# An antibody Fv against the small subunit of exodeoxyribonuclease 7

The surface we are looking at is mostly helical, with glutamates scattered among a few basic and hydrophobic side chains. It belongs to the small subunit of exodeoxyribonuclease 7 from a Candidatus Acetothermia bacterium, and the binder covering it is an antibody Fv. Nobody has measured binding here: every structure and outcome comes from a prediction model.

Here is the target: MKIDEGLKQLEEITKRLEDENIPLEEAIELFEKGITIAAAIKESLDQAKLKVKQVLEKADGTFELSDFDLSQ

And here is the starting Fv: VH: EVKLVESGGGLVKPGGSLKLSCAASGFDIKPFDMSWVRQTADKRLEWVASIYFSEEKDYSGSVKGRFTISRDIARNILYLQMSSLRSEDTAMYYCARERTLYGPFYYWGQGTLVTVSA VL: DVVVTQTPLSLPVSLGDQASISCRSSQSLLDSKGINLLEWYLQKPGQSPKLLIYKASNRASGVPDRFSGSGSGTDFTLKISRVEAEDLGVYYCFQFHQLPFTFGGGTKLEIK

The predicted pose of the binder on its target:
Amino acid sequence: MKIDEGLKQLEEITKRLEDENIPLEEAIELFEKGITIAAAIKESLDQAKLKVKQVLEKADGTFELSDFDLSQ
Amino acid sequence: EVKLVESGGGLVKPGGSLKLSCAASGFDIKPFDMSWVRQTADKRLEWVASIYFSEEKDYSGSVKGRFTISRDIARNILYLQMSSLRSEDTAMYYCARERTLYGPFYYWGQGTLVTVSA
Amino acid sequence: DVVVTQTPLSLPVSLGDQASISCRSSQSLLDSKGINLLEWYLQKPGQSPKLLIYKASNRASGVPDRFSGSGSGTDFTLKISRVEAEDLGVYYCFQFHQLPFTFGGGTKLEIK
């Protein structure tokens, strides 16, 4: 998943959920979608962190890496 | 209540064009993936096309290059533009919406019939 | 393309019988998390298809517990423990593990 598209989608879902007249059924399904997108973003960030570690190892050849944490 | 109502089906000659509409109510289409699924007279089901919340699109091989899926978010309508129609495109066309935790075809419309005949 | 093959094509039963429908996939339907991307749909006469089972074994909302899905990878089964009149129609398995998404050929459940 493209992280910036997922974040944009989460922003739009949140905006829709703020509508005080939203039907309960739509709100539940939007929340389900939002949770799924958030999980996919987290997975994409974990993959990006792994790729950064792999690139640094390739560039150095012998470099040992600590896990890179993008959430800090 | 989620509701999907297809329209625009009819009789068309081979090589012709037709545009199907799926009017959605009870929800905003923008955050959801939507699809067209068709059913031929022998009751076989075939996925036709999907449009994702990202506006990315996928097509079955049988329709790629001839059909275009699109949507009008402001009007809350999903479309299927069909061109270069063939007799094998004769089917009931269903609009479907995903529910993320359940799968791609959780809600279905009633269908609109497309008949391609000389 | 992933081919999903249903057997039987027609399944005549008496009310109260157990029914069993097989779906076999030409490729594994397990995703990277071990989830089977296989579903079962029922289309009753005159109606649109309706989701019965998702992720091979989970009943959709409102589906009676006499319906059960089982199997993994390439071999899947839908069972109906006691067939009722409202269960008549055509059953489809469906894979969305990879494009193009494909349905089985259908199994018509009918009363003898």
């Amino acid at each position: 998943m493209k992280i910036d598209e997922g974040l944009k989608q989460l922003e739009e879902i949140t905006k829709r959920l703020e509508d005080e007249n939203i039907p309960l059924e739509e709100a539940i399904e939007l929340f389900e979608k939002g949770i799924t997108i958030a999980a996919a973003i987290k997975e994409s960030l974990d993959q990006a962190k792994l790729k950064v570690k792999q690139v640094l190892e390739k560039a150095d050849g012998t470099f040992e890496l600590s896990d890179f944490d993008l959430s800090q | 209540e989620v509701k999907l109502v297809e329209s625009g089906g009819g009789l068309v000659k081979p090589g012709g064009s037709l545009k199907l509409s799926c009017a959605a109510s009870g929800f905003d289409i923008k955050p959801f993936d939507m699809s067209w699924v068709r059913q031929t007279a022998d009751k076989r089901l075939e996925w036709v096309a999907s449009i994702y919340f990202s506006e990315e699109k996928d097509y079955s091989g049988s329709v790629k290059g001839r059909f275009t899926i699109s949507r009008d978010i402001a009007r809350n309508i999903l479309y299927l533009q069909m061109s270069s129609l063939r007799s094998e495109d004769t089917a009931m066309y269903y609009c479907a919406r995903e529910r993320t935790l359940y799968g791609p075809f959780y809600y279905w419309g009633q269908g609109t019939l497309v008949t391609v005949s000389a | 393309d992933v081919v999903v093959t249903q057997t039987p094509l027609s399944l005549p039963v008496s009310l109260g019988d157990q029914a069993s429908i097989s779906c076999r996939s030409s490729q594994s339907l397990l995703d990277s998390k071990g989830i089977n991307l296989l579903e079962w749909y029922l289309q009753k006469p005159g109606q649109s298809p309706k989701l019965l089972i998702y992720k091979a074994s989970n009943r959709a909302s409102g589906v009676p517990d006499r319906f059960s899905g089982s199997g993994s990878g390439t071999d899947f089964t839908l069972k109906i423990s006691r067939v009722e009149a409202e269960d008549l129609g055509v059953y489809y398995c469906f894979q969305f593990h990879q494009l193009p998404f494909t349905f089985g050929g259908g199994t018509k459940l009918e009363i003898k």

Numbering is sequential along each chain, not by an antibody scheme. Heavy-chain loops make nearly all the starting contacts, while light-chain K33 adds a salt bridge to target E43. We compare each candidate with the baseline, the best design so far.

## 1. Heavy-chain F32Y

With F32Y, the binder is predicted to hold the target about as firmly as before. In CDR-H1, heavy-chain F32 rests against target E29 and L30. Tyrosine instead hydrogen-bonds to the backbone of target L30 and leans on target K33, while heavy-chain D28 comes close to the like-charged target E26. Gains and losses seem to cancel, and the baseline stays.

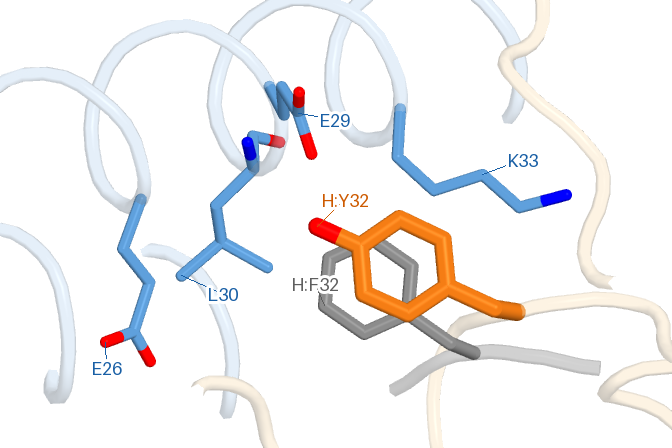
Heavy-chain F32Y beside target E26, E29, L30 and K33, with the old side chain gray, the new one orange and target residues blue. Here and below, any dashes link polar atoms that lie close in one sampled model; the text follows the consensus of the predictions, so the two can differ.

## 2. Heavy-chain R97D and Y107E

Following R97D and Y107E, predicted binding is greatly reduced. Both CDR-H3 residues normally engage target E29, the arginine through a salt bridge and the tyrosine through a hydrogen bond and packing. The model cannot place this candidate reliably. Putting acids where a glutamate needs partners plausibly turns attraction into repulsion, though we cannot divide the blame.

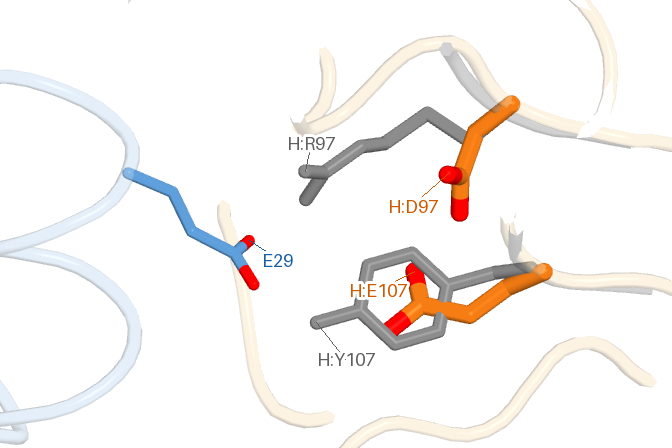
Heavy-chain R97D and Y107E, laid onto the earlier pose, with target E29.

## 3. Heavy-chain R97K and Y107N

R97K with Y107N is expected to lower affinity sharply, and again no dependable pose emerges. Lysine keeps the positive charge facing target E29, but asparagine has neither tyrosine's reach nor its ring. That makes heavy-chain position 107 a suspect, although this pair alone cannot settle it.

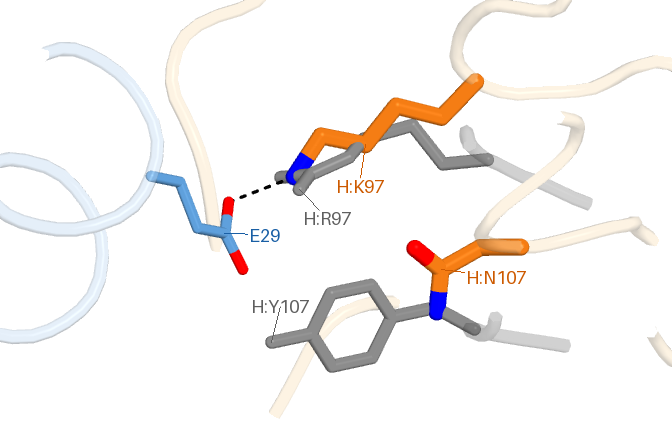
Heavy-chain R97K and Y107N with target E29.

## 4. Heavy-chain E98Q

So here's the deal with E98Q: the candidate is predicted to bind far worse. Heavy-chain E98, in CDR-H3, forms a salt bridge with target K33. Glutamine is nearly the same shape but neutral, and with it the model loses track of where the Fv sits. Since this swap comes alone, we can infer that the charge matters.

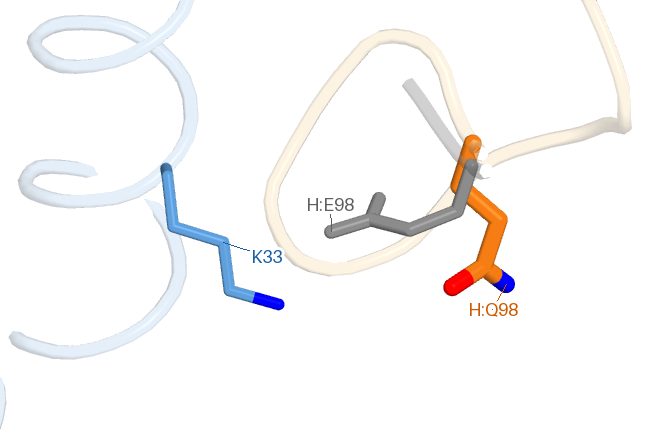
Heavy-chain E98Q, superimposed on the earlier pose, with target K33.

## 5. Heavy-chain G26N and R99L

With G26N and R99L, the modelled hold on the target is much weaker. Heavy-chain G26, in CDR-H1, only grazes target P23 and E26. Heavy-chain R99, in CDR-H3, lies along target E29 and makes salt bridges to it and to target E32. The candidate's placement is uncertain. Leucine cannot pair with those acids, which is the likelier problem, though replacing glycine could also strain its loop.

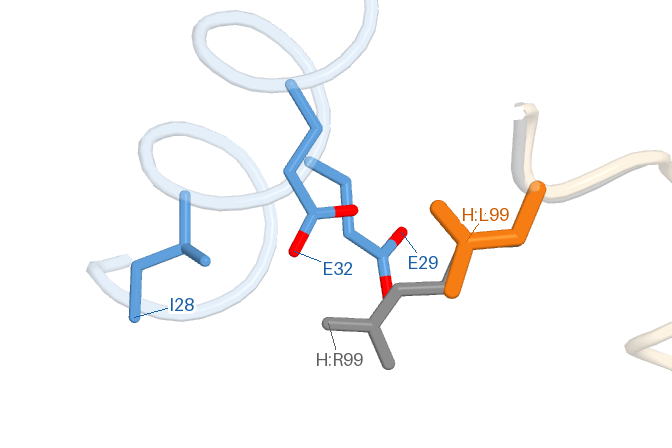
Heavy-chain R99L, laid onto the earlier pose, near target I28, E29 and E32.

## 6. Heavy-chain F53Y and E98I

After F53Y and E98I, computed binding drops steeply, leaving no trustworthy pose. In CDR-H2, heavy-chain F53 sits against target Q9, and tyrosine adds just a hydroxyl. Isoleucine, meanwhile, cannot keep the salt bridge to target K33. That loss could be enough, so we learn little about the tyrosine.

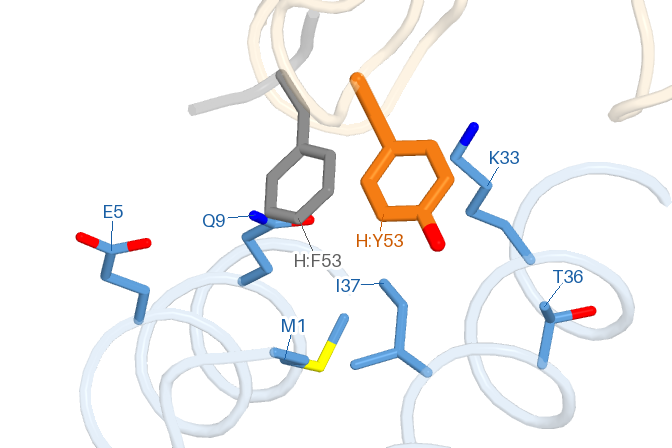
Heavy-chain F53Y among target residues including E5, Q9, K33 and T36.

## 7. Heavy-chain F53I and E98Q

F53I with E98Q is expected to cost a great deal of affinity. Isoleucine replaces the ring beside target Q9, glutamine removes the charge facing target K33, and the docking is unresolved. E98Q does comparable damage alone, so we cannot judge the isoleucine. We still have the starting design as our baseline.

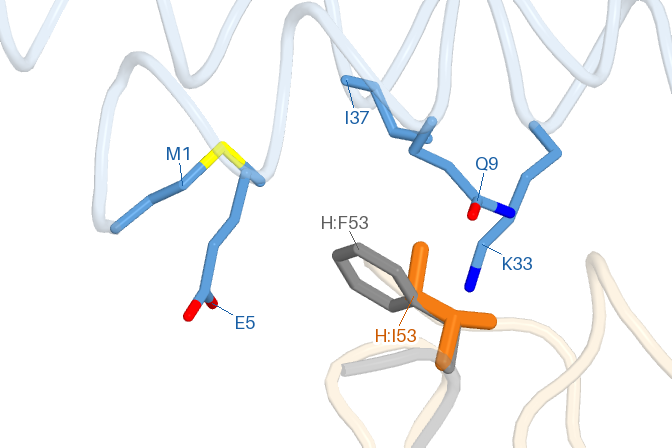
Heavy-chain F53I, overlaid on the earlier pose, near target E5, Q9, K33 and I37.

## 8. Heavy-chain R97K and T100V

Here's the deal with R97K and T100V: this candidate is predicted to bind better. Lysine preserves the salt bridge to target E29. Valine, also in CDR-H3, keeps threonine's contacts with target K33 and T36 and adds target E32, while heavy-chain F32 now reaches target K33.

Trading a hydroxyl for a methyl may suit the carbon-rich stems of those side chains, but neither swap is isolated. We do see that lysine is tolerated, which points to Y107N as the trouble in candidate 3. Both swaps enter the baseline.

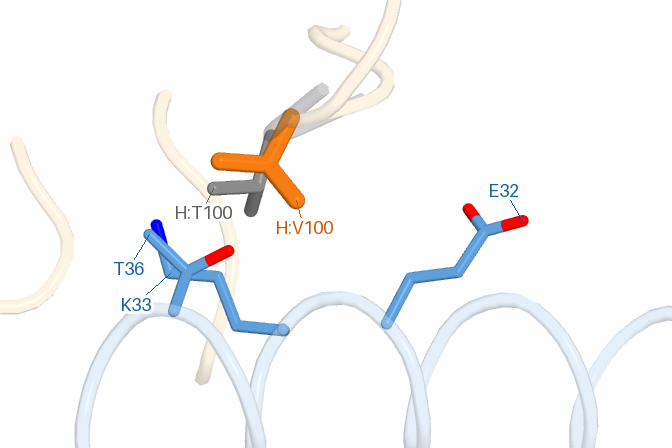
Heavy-chain T100V with target E32, K33 and T36.

## 9. Heavy-chain P31W

With P31W, the predicted grip is about the same. In CDR-H1, proline nestles against target I13 and L30. Tryptophan retains these, extends to target Q9 and E12, and makes a backbone hydrogen bond to target K33. But heavy-chain K30, F32 and V100 lose their packing against target E12, L30 and T36, respectively. The big ring apparently gains at its neighbours' expense, and we leave it behind.

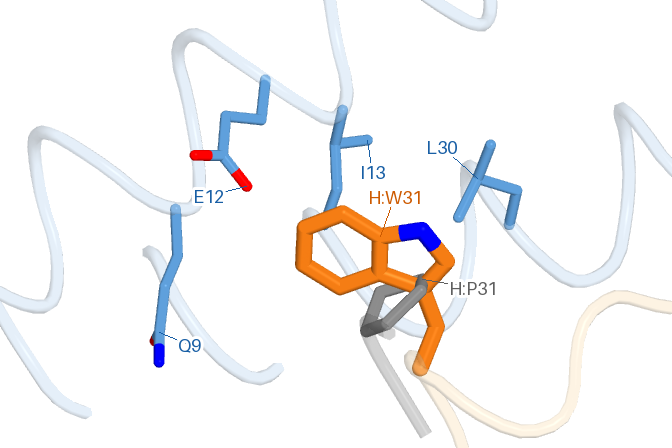
Heavy-chain P31W with target Q9, E12, I13 and L30.

## 10. Heavy-chain F27Q and D28Y

Following F27Q and D28Y, modelled binding is essentially unaltered. In the baseline, both CDR-H1 residues merely brush target E26. Glutamine now lies against it and hydrogen-bonds to target E29, and tyrosine makes a backbone hydrogen bond to target E26. Heavy-chain K30 loses its packing against target E12. The new contacts bring no clear gain, so neither swap is kept.

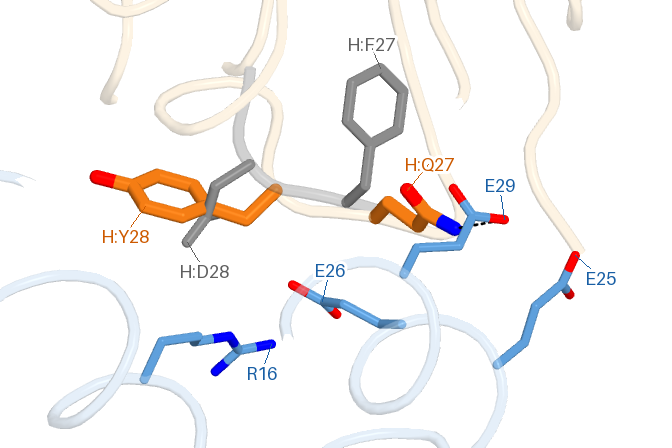
Heavy-chain F27Q and D28Y with target R16, E25, E26 and E29.

## 11. Heavy-chain D28Q and P31S

D28Q with P31S is expected to raise affinity. Where aspartate hardly meets target E26, glutamine makes a backbone hydrogen bond to it and rests against target R16. Serine gives up proline's packing with target I13 and L30, only skimming target L30 and K33.

Around them, heavy-chain F53 gains target E12 and I13 but leaves M1, and heavy-chain F32 gains target E26. Heavy-chain D33 loses its salt bridge to target K33, and heavy-chain K30 its packing with target E12. Removing an acid near a glutamate may help, as may making room for neighbours. The pair goes forward together as the new baseline.

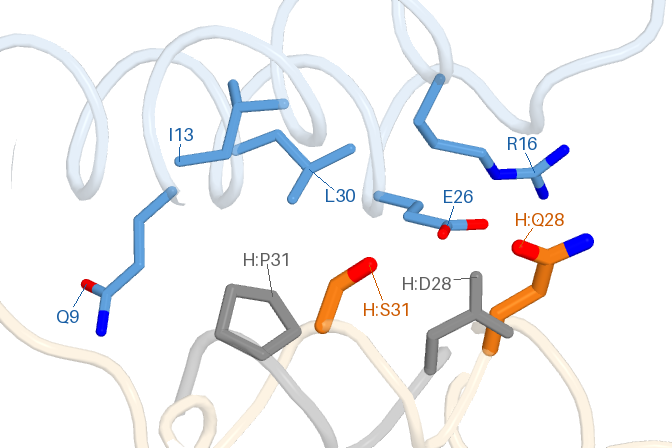
Heavy-chain D28Q and P31S with target Q9, I13, R16, E26 and L30.

## 12. Heavy-chain L101H

The story with L101H is that predicted binding gets worse. This CDR-H3 leucine lies against target E32, whereas histidine makes only glancing contact with target E32 and T36. Heavy-chain Y107 also stops packing against target E29. A flat, polar ring seems a poorer fit here, and leucine stays.

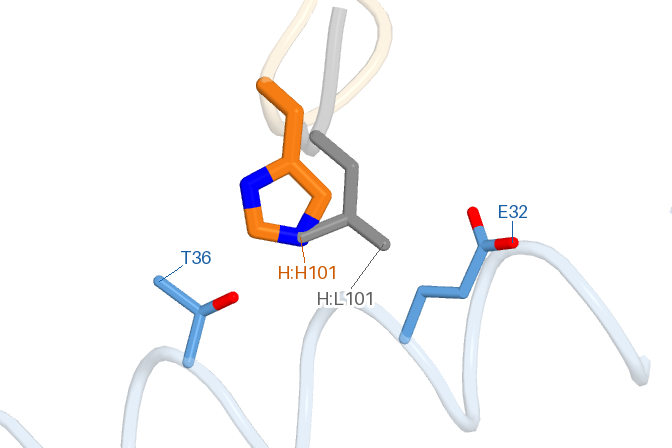
Heavy-chain L101H with target E32 and T36.

## 13. Heavy-chain S54H and E98Y

With S54H and E98Y, the binder is predicted to hold on far less firmly. The CDR-H2 serine lightly touches target E5 and Q9, and histidine finds no lasting partner. Tyrosine gives up the salt bridge to target K33 and just grazes target E29.

Heavy-chain K30 also loses its salt bridge to target E12, and heavy-chain F32 and F53 shed some packing. New contacts from heavy-chain V2 to target E25 and heavy-chain S31 to target K33 do not compensate. Losing E98 again looks costly, though histidine may contribute.

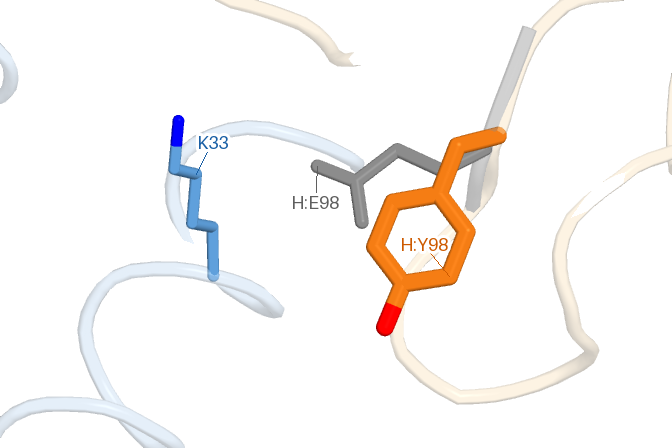
Heavy-chain E98Y with target K33.

## 14. Heavy-chain K30Y and R99V

After K30Y and R99V, computed binding is greatly diminished, and the model settles on no reliable arrangement. In the baseline, heavy-chain K30 pairs with target E12, while heavy-chain R99 pairs with target E32 and lies along E29. Stripping positive charge from an acidic interface is a plausible cause, but either swap could dominate.

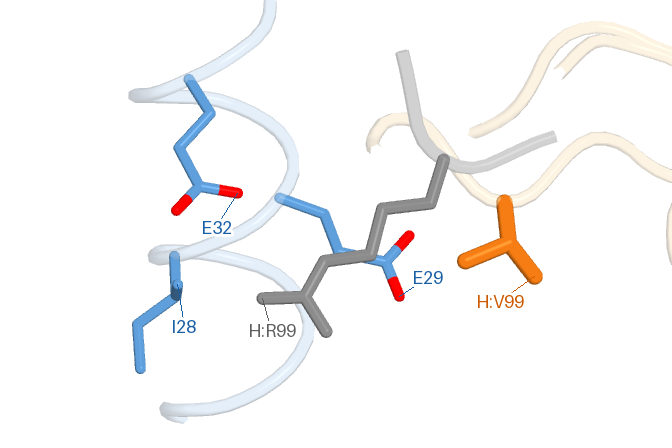
Heavy-chain R99V, laid onto the earlier pose, near target I28, E29 and E32.

## 15. Heavy-chain F32Y and Y107E

F32Y with Y107E is expected to lower affinity severely. Heavy-chain Y107 hydrogen-bonds to target E25 and E29 and leans on the latter, while glutamate keeps no stable contact. The new tyrosine retains target E29 and L30 but loses E26 and K33. The Fv shifts, and heavy-chain K30 parts from target E12. F32Y was neutral on the starting design, so an acid facing acids is the likelier culprit. The baseline stands.

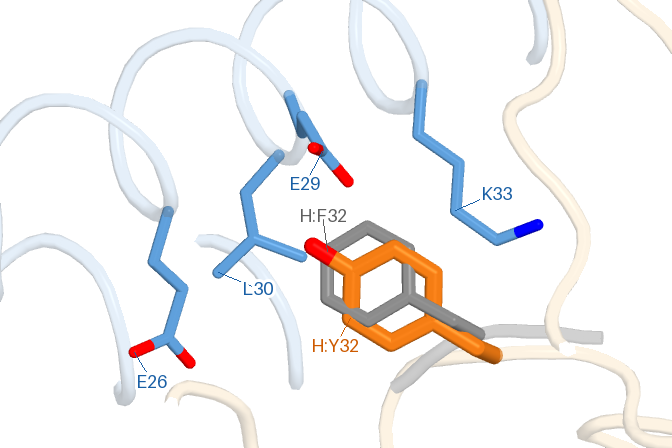
Heavy-chain F32Y with target E26, E29, L30 and K33.

## 16. Heavy-chain F53M

And here's the deal with F53M: it is predicted to bind better. Methionine touches the same target residues as phenylalanine, Q9, E12, I13 and K33, so its own contacts do not explain the gain. Nearby, heavy-chain D33 recovers its salt bridge to target K33, heavy-chain S31 makes a backbone hydrogen bond to that lysine, and heavy-chain S54 settles against target E5. A flexible side chain may let the loops seat more closely. We keep the swap.

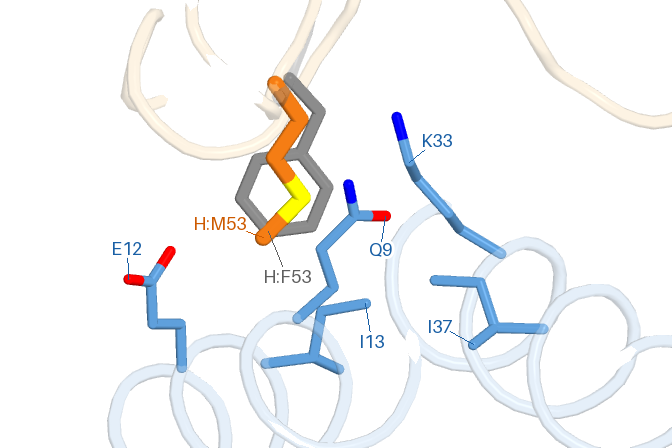
Heavy-chain F53M with target Q9, E12, I13, K33 and I37.

## What this target wants

Candidate 16 is the best overall, carrying heavy-chain D28Q, P31S, F53M, R97K and T100V with the light chain unchanged. It is predicted to bind far better than the start, and the model is confident of its interface.

Here is its sequence: VH: EVKLVESGGGLVKPGGSLKLSCAASGFQIKSFDMSWVRQTADKRLEWVASIYMSEEKDYSGSVKGRFTISRDIARNILYLQMSSLRSEDTAMYYCAKERVLYGPFYYWGQGTLVTVSA VL: DVVVTQTPLSLPVSLGDQASISCRSSQSLLDSKGINLLEWYLQKPGQSPKLLIYKASNRASGVPDRFSGSGSGTDFTLKISRVEAEDLGVYYCFQFHQLPFTFGGGTKLEIK

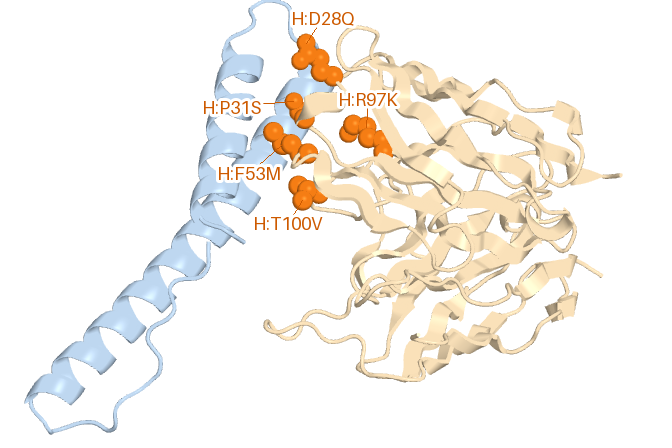
The final complex, with the target pale blue, the binder pale orange and side chains that differ from the start as orange spheres.

The predictions favor charge matching around target E29, E32 and K33. On the heavy chain, that means lysine or arginine at 97, arginine at 99 and glutamate at 98, with D33 also pairing with the target's lysine. They favor tyrosine at heavy-chain 107, hydrogen-bonding to target E25 and E29. The evidence is cleanest for heavy-chain E98, since swaps at 97, 99 and 107 always come with another.

Around that core, they favor hydrophobic packing on the heavy chain: methionine at 53, an aromatic ring at 32, leucine at 101 and valine at 100, the last tested only alongside R97K. Heavy-chain Q28 and S31 are favored as a pair.

They argue against neutralizing heavy-chain E98, putting hydrophobic residues in place of heavy-chain R99, aiming acids at target E29 and placing histidine at heavy-chain 101. Extra bulk in CDR-H1 rearranges contacts without a predicted gain.